# Mutations in a minibinder against a COMM domain-containing protein

The target was a COMM domain-containing protein from Planctomycetia.

Target sequence: MAARKLILGKPPFRLLADHLAQDDDFLHDVKPIIDLDEELYSQLAARLAQSDSFLSHANLAAIAERYVGSDSSRIATIICRIGEIVHGADMNATDAMNALAKSIETKTESLAVSDRHKLVERLRRLVIEPIGIAKHYKARELVDATGAELDSFRIICDIRPIFDRQRERIDGALPLTILRFEYSTPDGESDVVEFRVTEQQIGQLEEKISDAKLKLRVIKELMSRQDIPIPETTSTMTMGE

Starting minibinder sequence: DEELIEEIRRLVLRLARRAARRKRRDYGPDFPDEVTFYFYARLDDPDADEIFVRPFDVPGGRATAELDGGEVLIQIKVR

Co-folded model of the target and the binder:
């Protein structure tokens, strides 16, 4: 009997939307959007709609601070989480929001009808209408699609002696090196790959790394001179592991 | 089928924990302490019969599943 292959992935968005609309944790998490003061909400939504820049979490929090003060990081987090769900759907973001809206309107029995309408309208204006949010998630999608993420690596160095026939003297030694990479796929699966490399190949790798650093510096300088922004797409902060 | 259910449990938990860790690194302390992820599972087997996946508890989280014609929506909450 052939082994069954398990396929795991994101659910079809319409199914997800129906479950989110009935998920008490999701509804609790988005409640601050419902509770925003109407005038402050309207001002925030208008300000986001005016922005042409990539709107990362940090950018959103900075903008939101002017309108909602100490809640700014909390509100930005909600916008980003909903943005990931909607802009990452298996349909365009407008259709995804319409599906989520339909599910909330028809199935969120824990909210009054007026609160369902308010939530849906506010999510559209905060998450869909600002082009900077869509631009941010497109940039992140491009990074995420570029292959596996390197989680850590190790270089194992060994020196193996070469003895004469009588094993009385060391005629020479071989430096042997293993490059061990641990990585994650976009689906979150982890694996390890190891390469035995020679000292000459280590030297070649060092030269390629040095060359890459120079190229990146030149590219960043060019982008700066052309006023082409380099968006913040991921946290880079797994340092020293 | 118990072997398949156990494979689903291990894979889903691994994916959810890595995703939660990555999200917490990206968003910092404002990201929720408990996070719910949704997964969809099916067999890539044209002769496959109906699959039953029951709600199950996992270390560090809880998963529930809804059977829908041999496809399963898995909801998992992790810390």

All structures and binding effects reported here were computed, and none were measured.

## 1. Ile8Leu and Asp30Trp

One would expect the Ile8Leu/Asp30Trp variant to bind more weakly than its parent, the starting design. Neither design could be placed reliably on the target, so the comparison was uncertain and no contact explained these changes to the binder's first helix and a loop. The parent was retained.

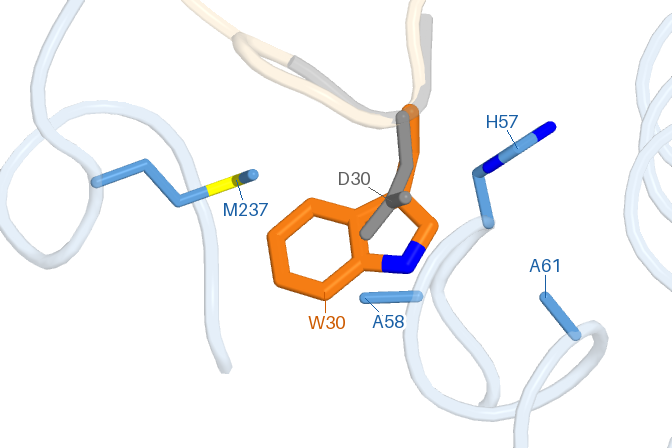
Asp30Trp near target His57, Ala58, Ala61 and Met237, with the old binder overlaid on the new pose, the old side chain gray, the new one orange and target residues blue. Each close-up shows one of several predicted models, with close polar atoms joined by dashes; a bond that most other predictions lack is treated as absent in the text.

## 2. Leu15Ile and Arg22Met

The model suggested that Leu15Ile with Arg22Met left affinity far higher than before. A credible pose emerged, in which the first helix set Ile15 against target Leu8 and Met22 grazed target Glu84. The first contact paired two aliphatic side chains, while the second was marginal. Neither mutation could be credited separately, and the variant became the parent.

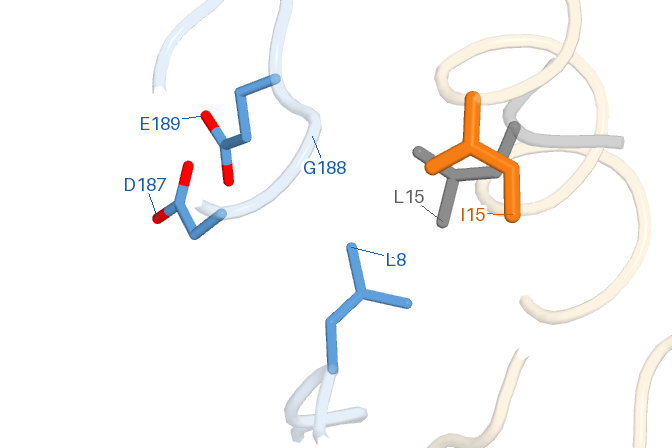
Leu15Ile with target Leu8, Asp187, Gly188 and Glu189.

## 3. Arg14Ala, Tyr27Phe, Arg42Met and Leu73Tyr

Our model suggested that combining Arg14Ala, Tyr27Phe, Arg42Met and Leu73Tyr greatly hindered recognition of the target. Ala14 lost the arginine's faint contact with target residues 188–190. The other positions kept their partners: Phe27 lay against target His57, Thr77 and Cys80, Met42 hydrogen-bonded through its backbone to target Ile7, and Tyr73 met target His19.

Elsewhere, binder Tyr38 left target Leu16 and binder Tyr40 left target Pro12. This loosening of nonpolar packing may have outweighed new contacts with target Arg81 and Asp23. The parent was kept.

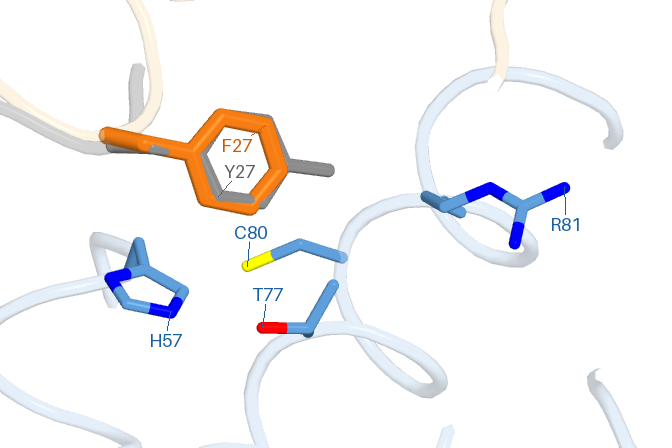
Tyr27Phe with target His57, Thr77, Cys80 and Arg81.

## 4. Tyr40Arg

With Tyr40Arg included, the binder was predicted to underperform the parent by a wide margin. Tyr40, in the first strand, had formed a backbone hydrogen bond with target Gly9 and packed along target Gly9, Lys10, Pro11, Pro12 and Leu15. Arginine preserved the bond but packed only against the prolines, and the pose shifted. A flexible, charged side chain probably covered this largely nonpolar surface less well than a ring. The mutation was dropped.

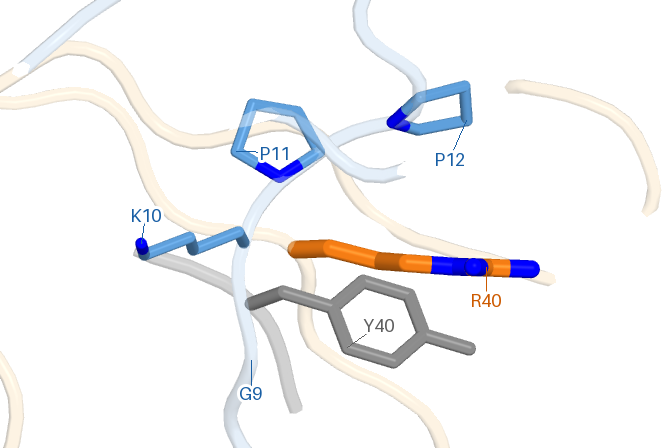
Tyr40Arg with target Gly9, Lys10, Pro11 and Pro12, the old binder overlaid on the new pose.

## 5. Glu7Arg, Leu11Lys, Asp26Glu and Arg42Leu

The variant carrying Glu7Arg, Leu11Lys, Asp26Glu and Arg42Leu was expected to bind much more weakly than the parent. Leu11 had touched both Leu6 and Leu8 of the target; lysine gave up Leu6 and formed a salt bridge with target Asp187. Glu26 kept the salt bridge to target Arg140 but no longer packed against it. Arg7 brushed target Arg4 instead of Leu6, and Leu42 added side-chain contact with target Ile7.

The pose moved, possibly because a charge had entered the leucine cluster, although no mutation was isolated. None was carried forward.

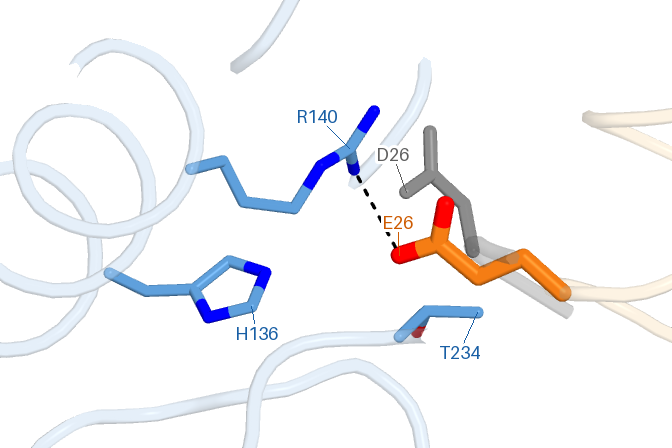
Asp26Glu with target His136, Arg140 and Thr234.

## 6. Asp26Ala and Tyr40Phe

The model suggested that Asp26Ala with Tyr40Phe left affinity far lower than before. No dependable pose remained. Alanine could not reproduce the salt bridge from Asp26 to target Arg140, and phenylalanine removed the hydroxyl from the ring that had covered target residues 9–12. Either loss could have contributed, and the parent stood.

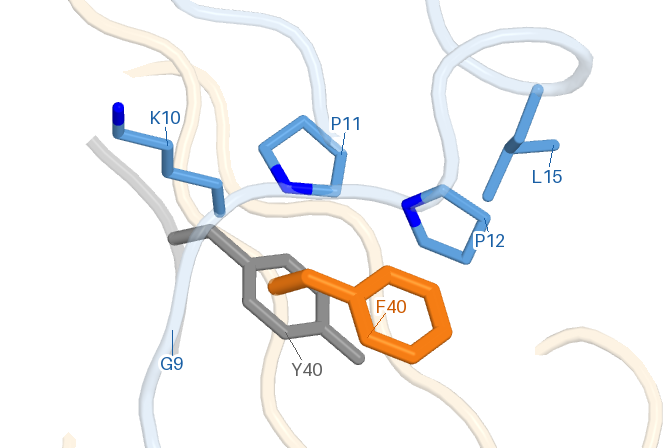
Tyr40Phe with target Gly9, Lys10, Pro11, Pro12 and Leu15.

## 7. Asp33Glu

Our model suggested that Asp33Glu enhanced recognition of the target. This loop residue had only grazed target Ser73, whereas glutamate also reached lightly to target Thr77. Binder Val35 gained packing against target Arg81. The extra methylene may have helped the loop settle on this polar helix, though the direct contacts were sparse. The variant became the parent.

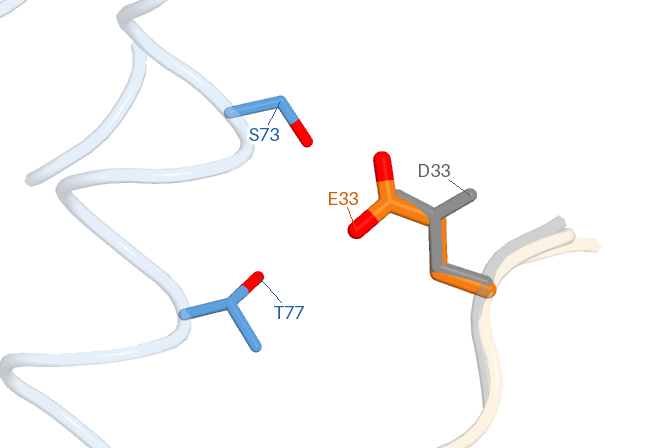
Asp33Glu with target Ser73 and Thr77.

## 8. Ile15Leu, Ala20Lys, Phe31His and Val72Leu

With Ile15Leu, Ala20Lys, Phe31His and Val72Leu included, the binder was predicted to outbind the parent. In the loop, His31 exchanged the phenylalanine's packing on target His57 and Thr77 for a hydrogen bond to Thr77. In the fifth strand, the longer Leu72 rested against target Leu6, which valine had scarcely reached. Position 20 made no stable contact before or after. Binder Glu33, Phe37 and Gln75 gained contacts with target Arg74, Glu84 and His19, respectively.

The restored Leu15 still met target Leu8, so isoleucine was not needed for that contact. This hinted that Arg22Met had mattered in trial 2, without proving it. All four mutations were carried forward, their individual contributions unresolved.

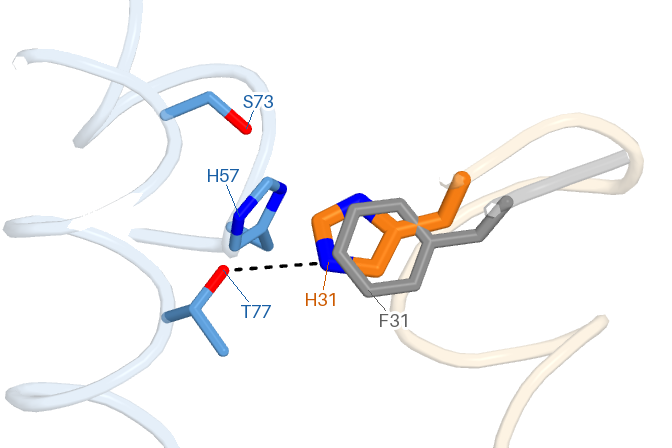
Phe31His with target His57, Ser73 and Thr77.

## 9. Ile8Phe

One would expect the Ile8Phe variant to bind more weakly than the parent. The ring packed against target Leu6, which isoleucine had only skimmed. Despite some other gains, however, binder Leu11 lost target Leu8, and binder Ala41 lost both leucines. The substitution appeared to improve its own contact at the expense of the surrounding cluster, and was not kept.

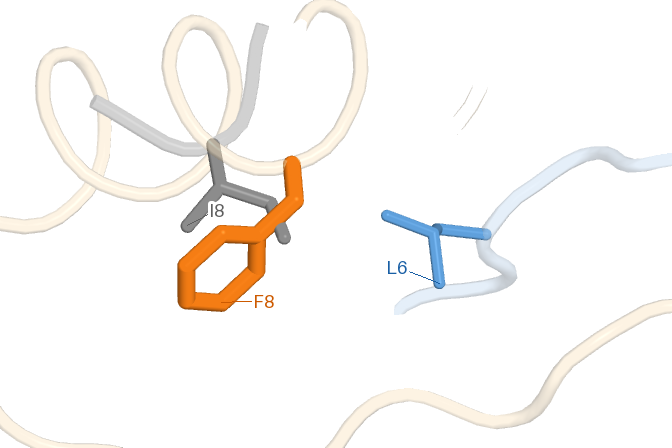
Ile8Phe with target Leu6.

## 10. Tyr40Phe and Leu43Ala

The model suggested that Tyr40Phe with Leu43Ala left affinity lower than before. Phe40 retained the backbone bond and the packing along target residues 9–12, but lost target Leu15. Leu43, in the same strand, had lain against target Arg4 and Leu6; alanine made only glancing contact with target Lys5 and Leu6. Binder Ala41 also lost target Leu6, although binder Ile8 moved closer to it. Thinner packing along the strand was a plausible cause, and the parent was retained.

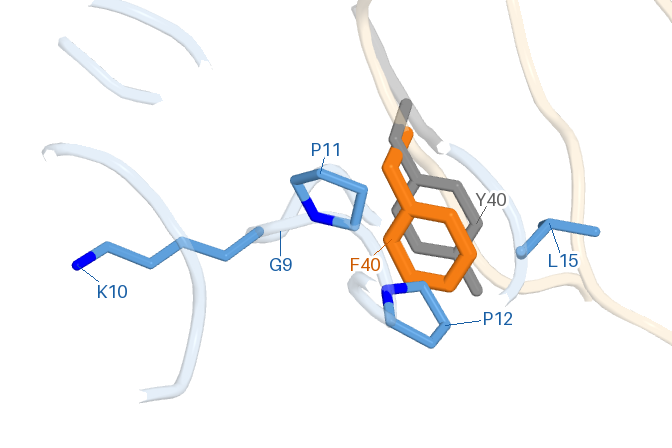
Tyr40Phe with target Gly9, Lys10, Pro11, Pro12 and Leu15.

## 11. Leu11Val and Tyr40Met

Our model suggested that Leu11Val with Tyr40Met hindered recognition of the target. Val11 still touched target Leu6 and Leu8. Met40 packed against target Pro11, Leu15 and Leu16, but lost the backbone bond to Gly9 and the packing on Gly9, Lys10 and Pro12. Nonpolar character alone seemed insufficient to replace the ring, although the valine may also have contributed. Both mutations were discarded.

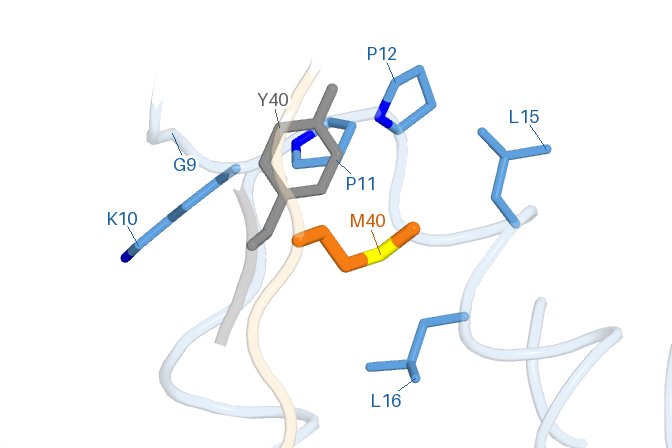
Tyr40Met with target Gly9, Lys10, Pro11, Pro12, Leu15 and Leu16.

## 12. Leu4Ile, Arg21Ile, Val35Phe and Leu73Arg

With Leu4Ile, Arg21Ile, Val35Phe and Leu73Arg included, the binder was predicted to fall far behind the parent. Arg21, in the first helix, had formed salt bridges with target Glu149 and Asp151; isoleucine merely packed on Asp151. Arg73 retained little of the leucine's contact with target His19. Ile4 stayed against target Arg4, while Phe35 added target Thr77 to its contact with Arg81. Leaving the acidic pair without its partner was a likely, though not isolated, cost. The parent was kept.

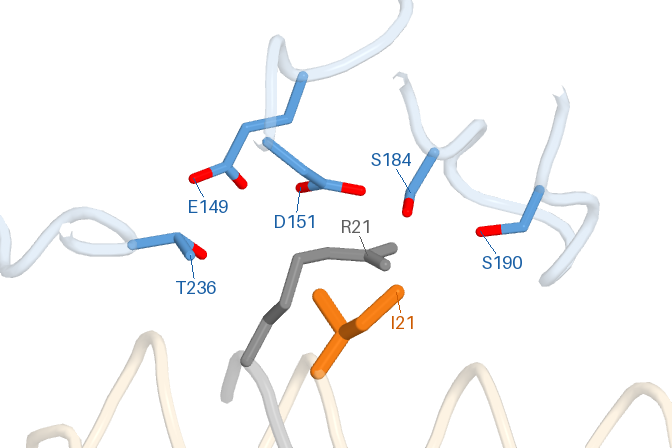
Arg21Ile with target Glu149, Asp151, Ser184, Ser190 and Thr236.

## 13. Ile8Asn

The Ile8Asn variant was expected to bind more weakly than the parent. Asparagine, like isoleucine, only skimmed target Leu6. As with Ile8Phe, binder Leu11 and Ala41 both lost target Leu8, despite gains nearby. That a bulky ring and a small polar group shared this effect suggested that Ile8 helped position its neighbors. It was retained.

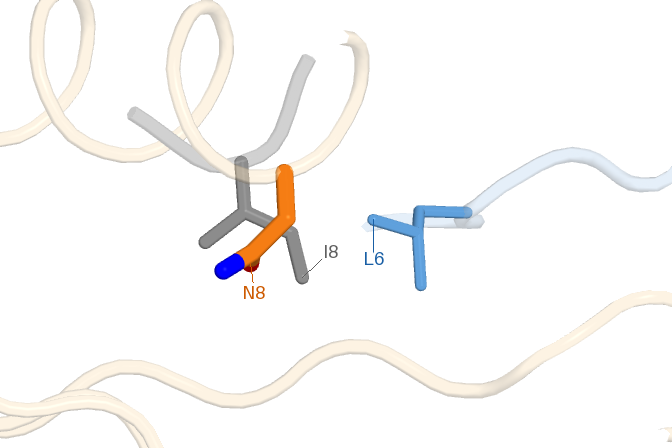
Ile8Asn with target Leu6.

## 14. Arg18Asp, Arg42Met, Asp44Glu and Leu73Ser

The model suggested that Arg18Asp, Arg42Met, Asp44Glu and Leu73Ser together left affinity far lower than before. Asp44, just beyond the first strand, had hydrogen-bonded to the backbone of target Lys5 through both its backbone and side chain. Glutamate lost these bonds and instead packed on target Lys5 and Ile7. Ser73 lost target His19, as did binder Gln75. Met42 kept its backbone bond to target Ile7, and Asp18 touched target Gly188, where arginine had made no lasting contact.

Fraying of the strand pairing and release of His19 could both have contributed. The variant was set aside.

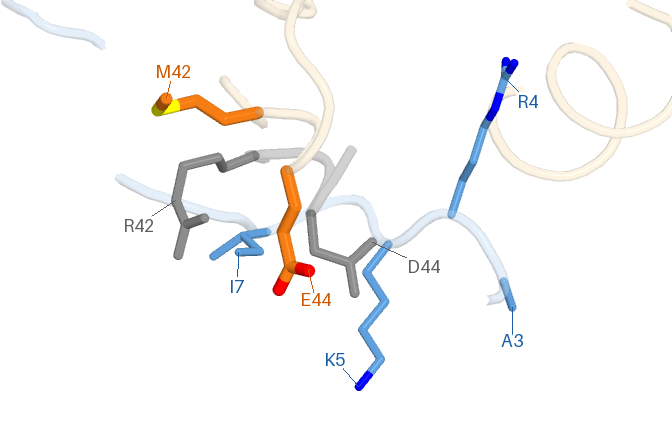
Asp44Glu and Arg42Met with target Ala3, Arg4, Lys5 and Ile7.

## 15. Tyr40Phe and Leu43Ile

Our model suggested that Tyr40Phe with Leu43Ile hindered recognition of the target. Phe40 reproduced the tyrosine's contacts, and Ile43 still packed on target Arg4 and Leu6. Only the contact between binder Ala41 and target Leu6 disappeared, so the contacts offered little explanation. Every variant containing Tyr40Phe had fared worse in the predictions, but it was never tried alone. The parent was retained.

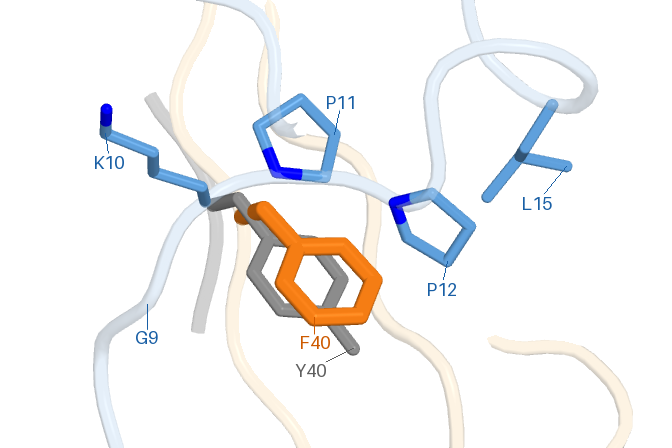
Tyr40Phe with target Gly9, Lys10, Pro11, Pro12 and Leu15.

## Final design and interface preferences

The best design came from trial 8. It differed from the start by Ala20Lys, Arg22Met, Phe31His, Asp33Glu and Val72Leu, had a confidently modelled interface, and was predicted to bind far better.

Final sequence: DEELIEEIRRLVLRLARRAKRMKRRDYGPDHPEEVTFYFYARLDDPDADEIFVRPFDVPGGRATAELDGGELLIQIKVR

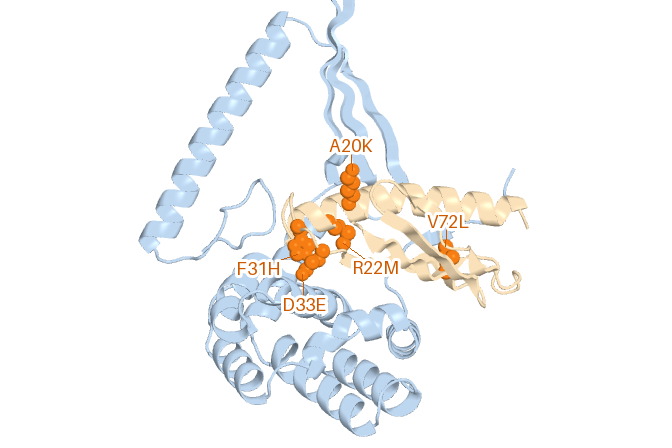
The final complex, with the target pale blue, the binder pale orange and side chains that differ from the start shown as orange spheres.

The predictions favored a binder strand paired with the target's N-terminal segment, through backbone bonds from binder Tyr40, Arg42 and Asp44 to target Gly9, Ile7 and Lys5. Target Leu6 and Leu8 were best served by aliphatic side chains at binder positions 11, 15, 41, 43 and 72, apparently supported by Ile8. Tyrosine was preferred at position 40, over the target's prolines and Leu15, while binder Tyr38 covered target Leu16, Leu20 and Ile85.

In the polar regions, the favored design set binder Arg21 against target Glu149 and Asp151, and binder Asp26 against target Arg140. Binder His31 and Glu33 hydrogen-bonded to target Thr77, which binder Tyr27 also covered, and binder Leu73 and Gln75 engaged target His19.

On single-mutation evidence, the predictions disfavored arginine at binder position 40 and phenylalanine or asparagine at position 8. Less directly, they argued against placing charge in the leucine cluster, removing the salt bridges at binder positions 21 and 26, or replacing binder Leu43, Asp44 or Leu73.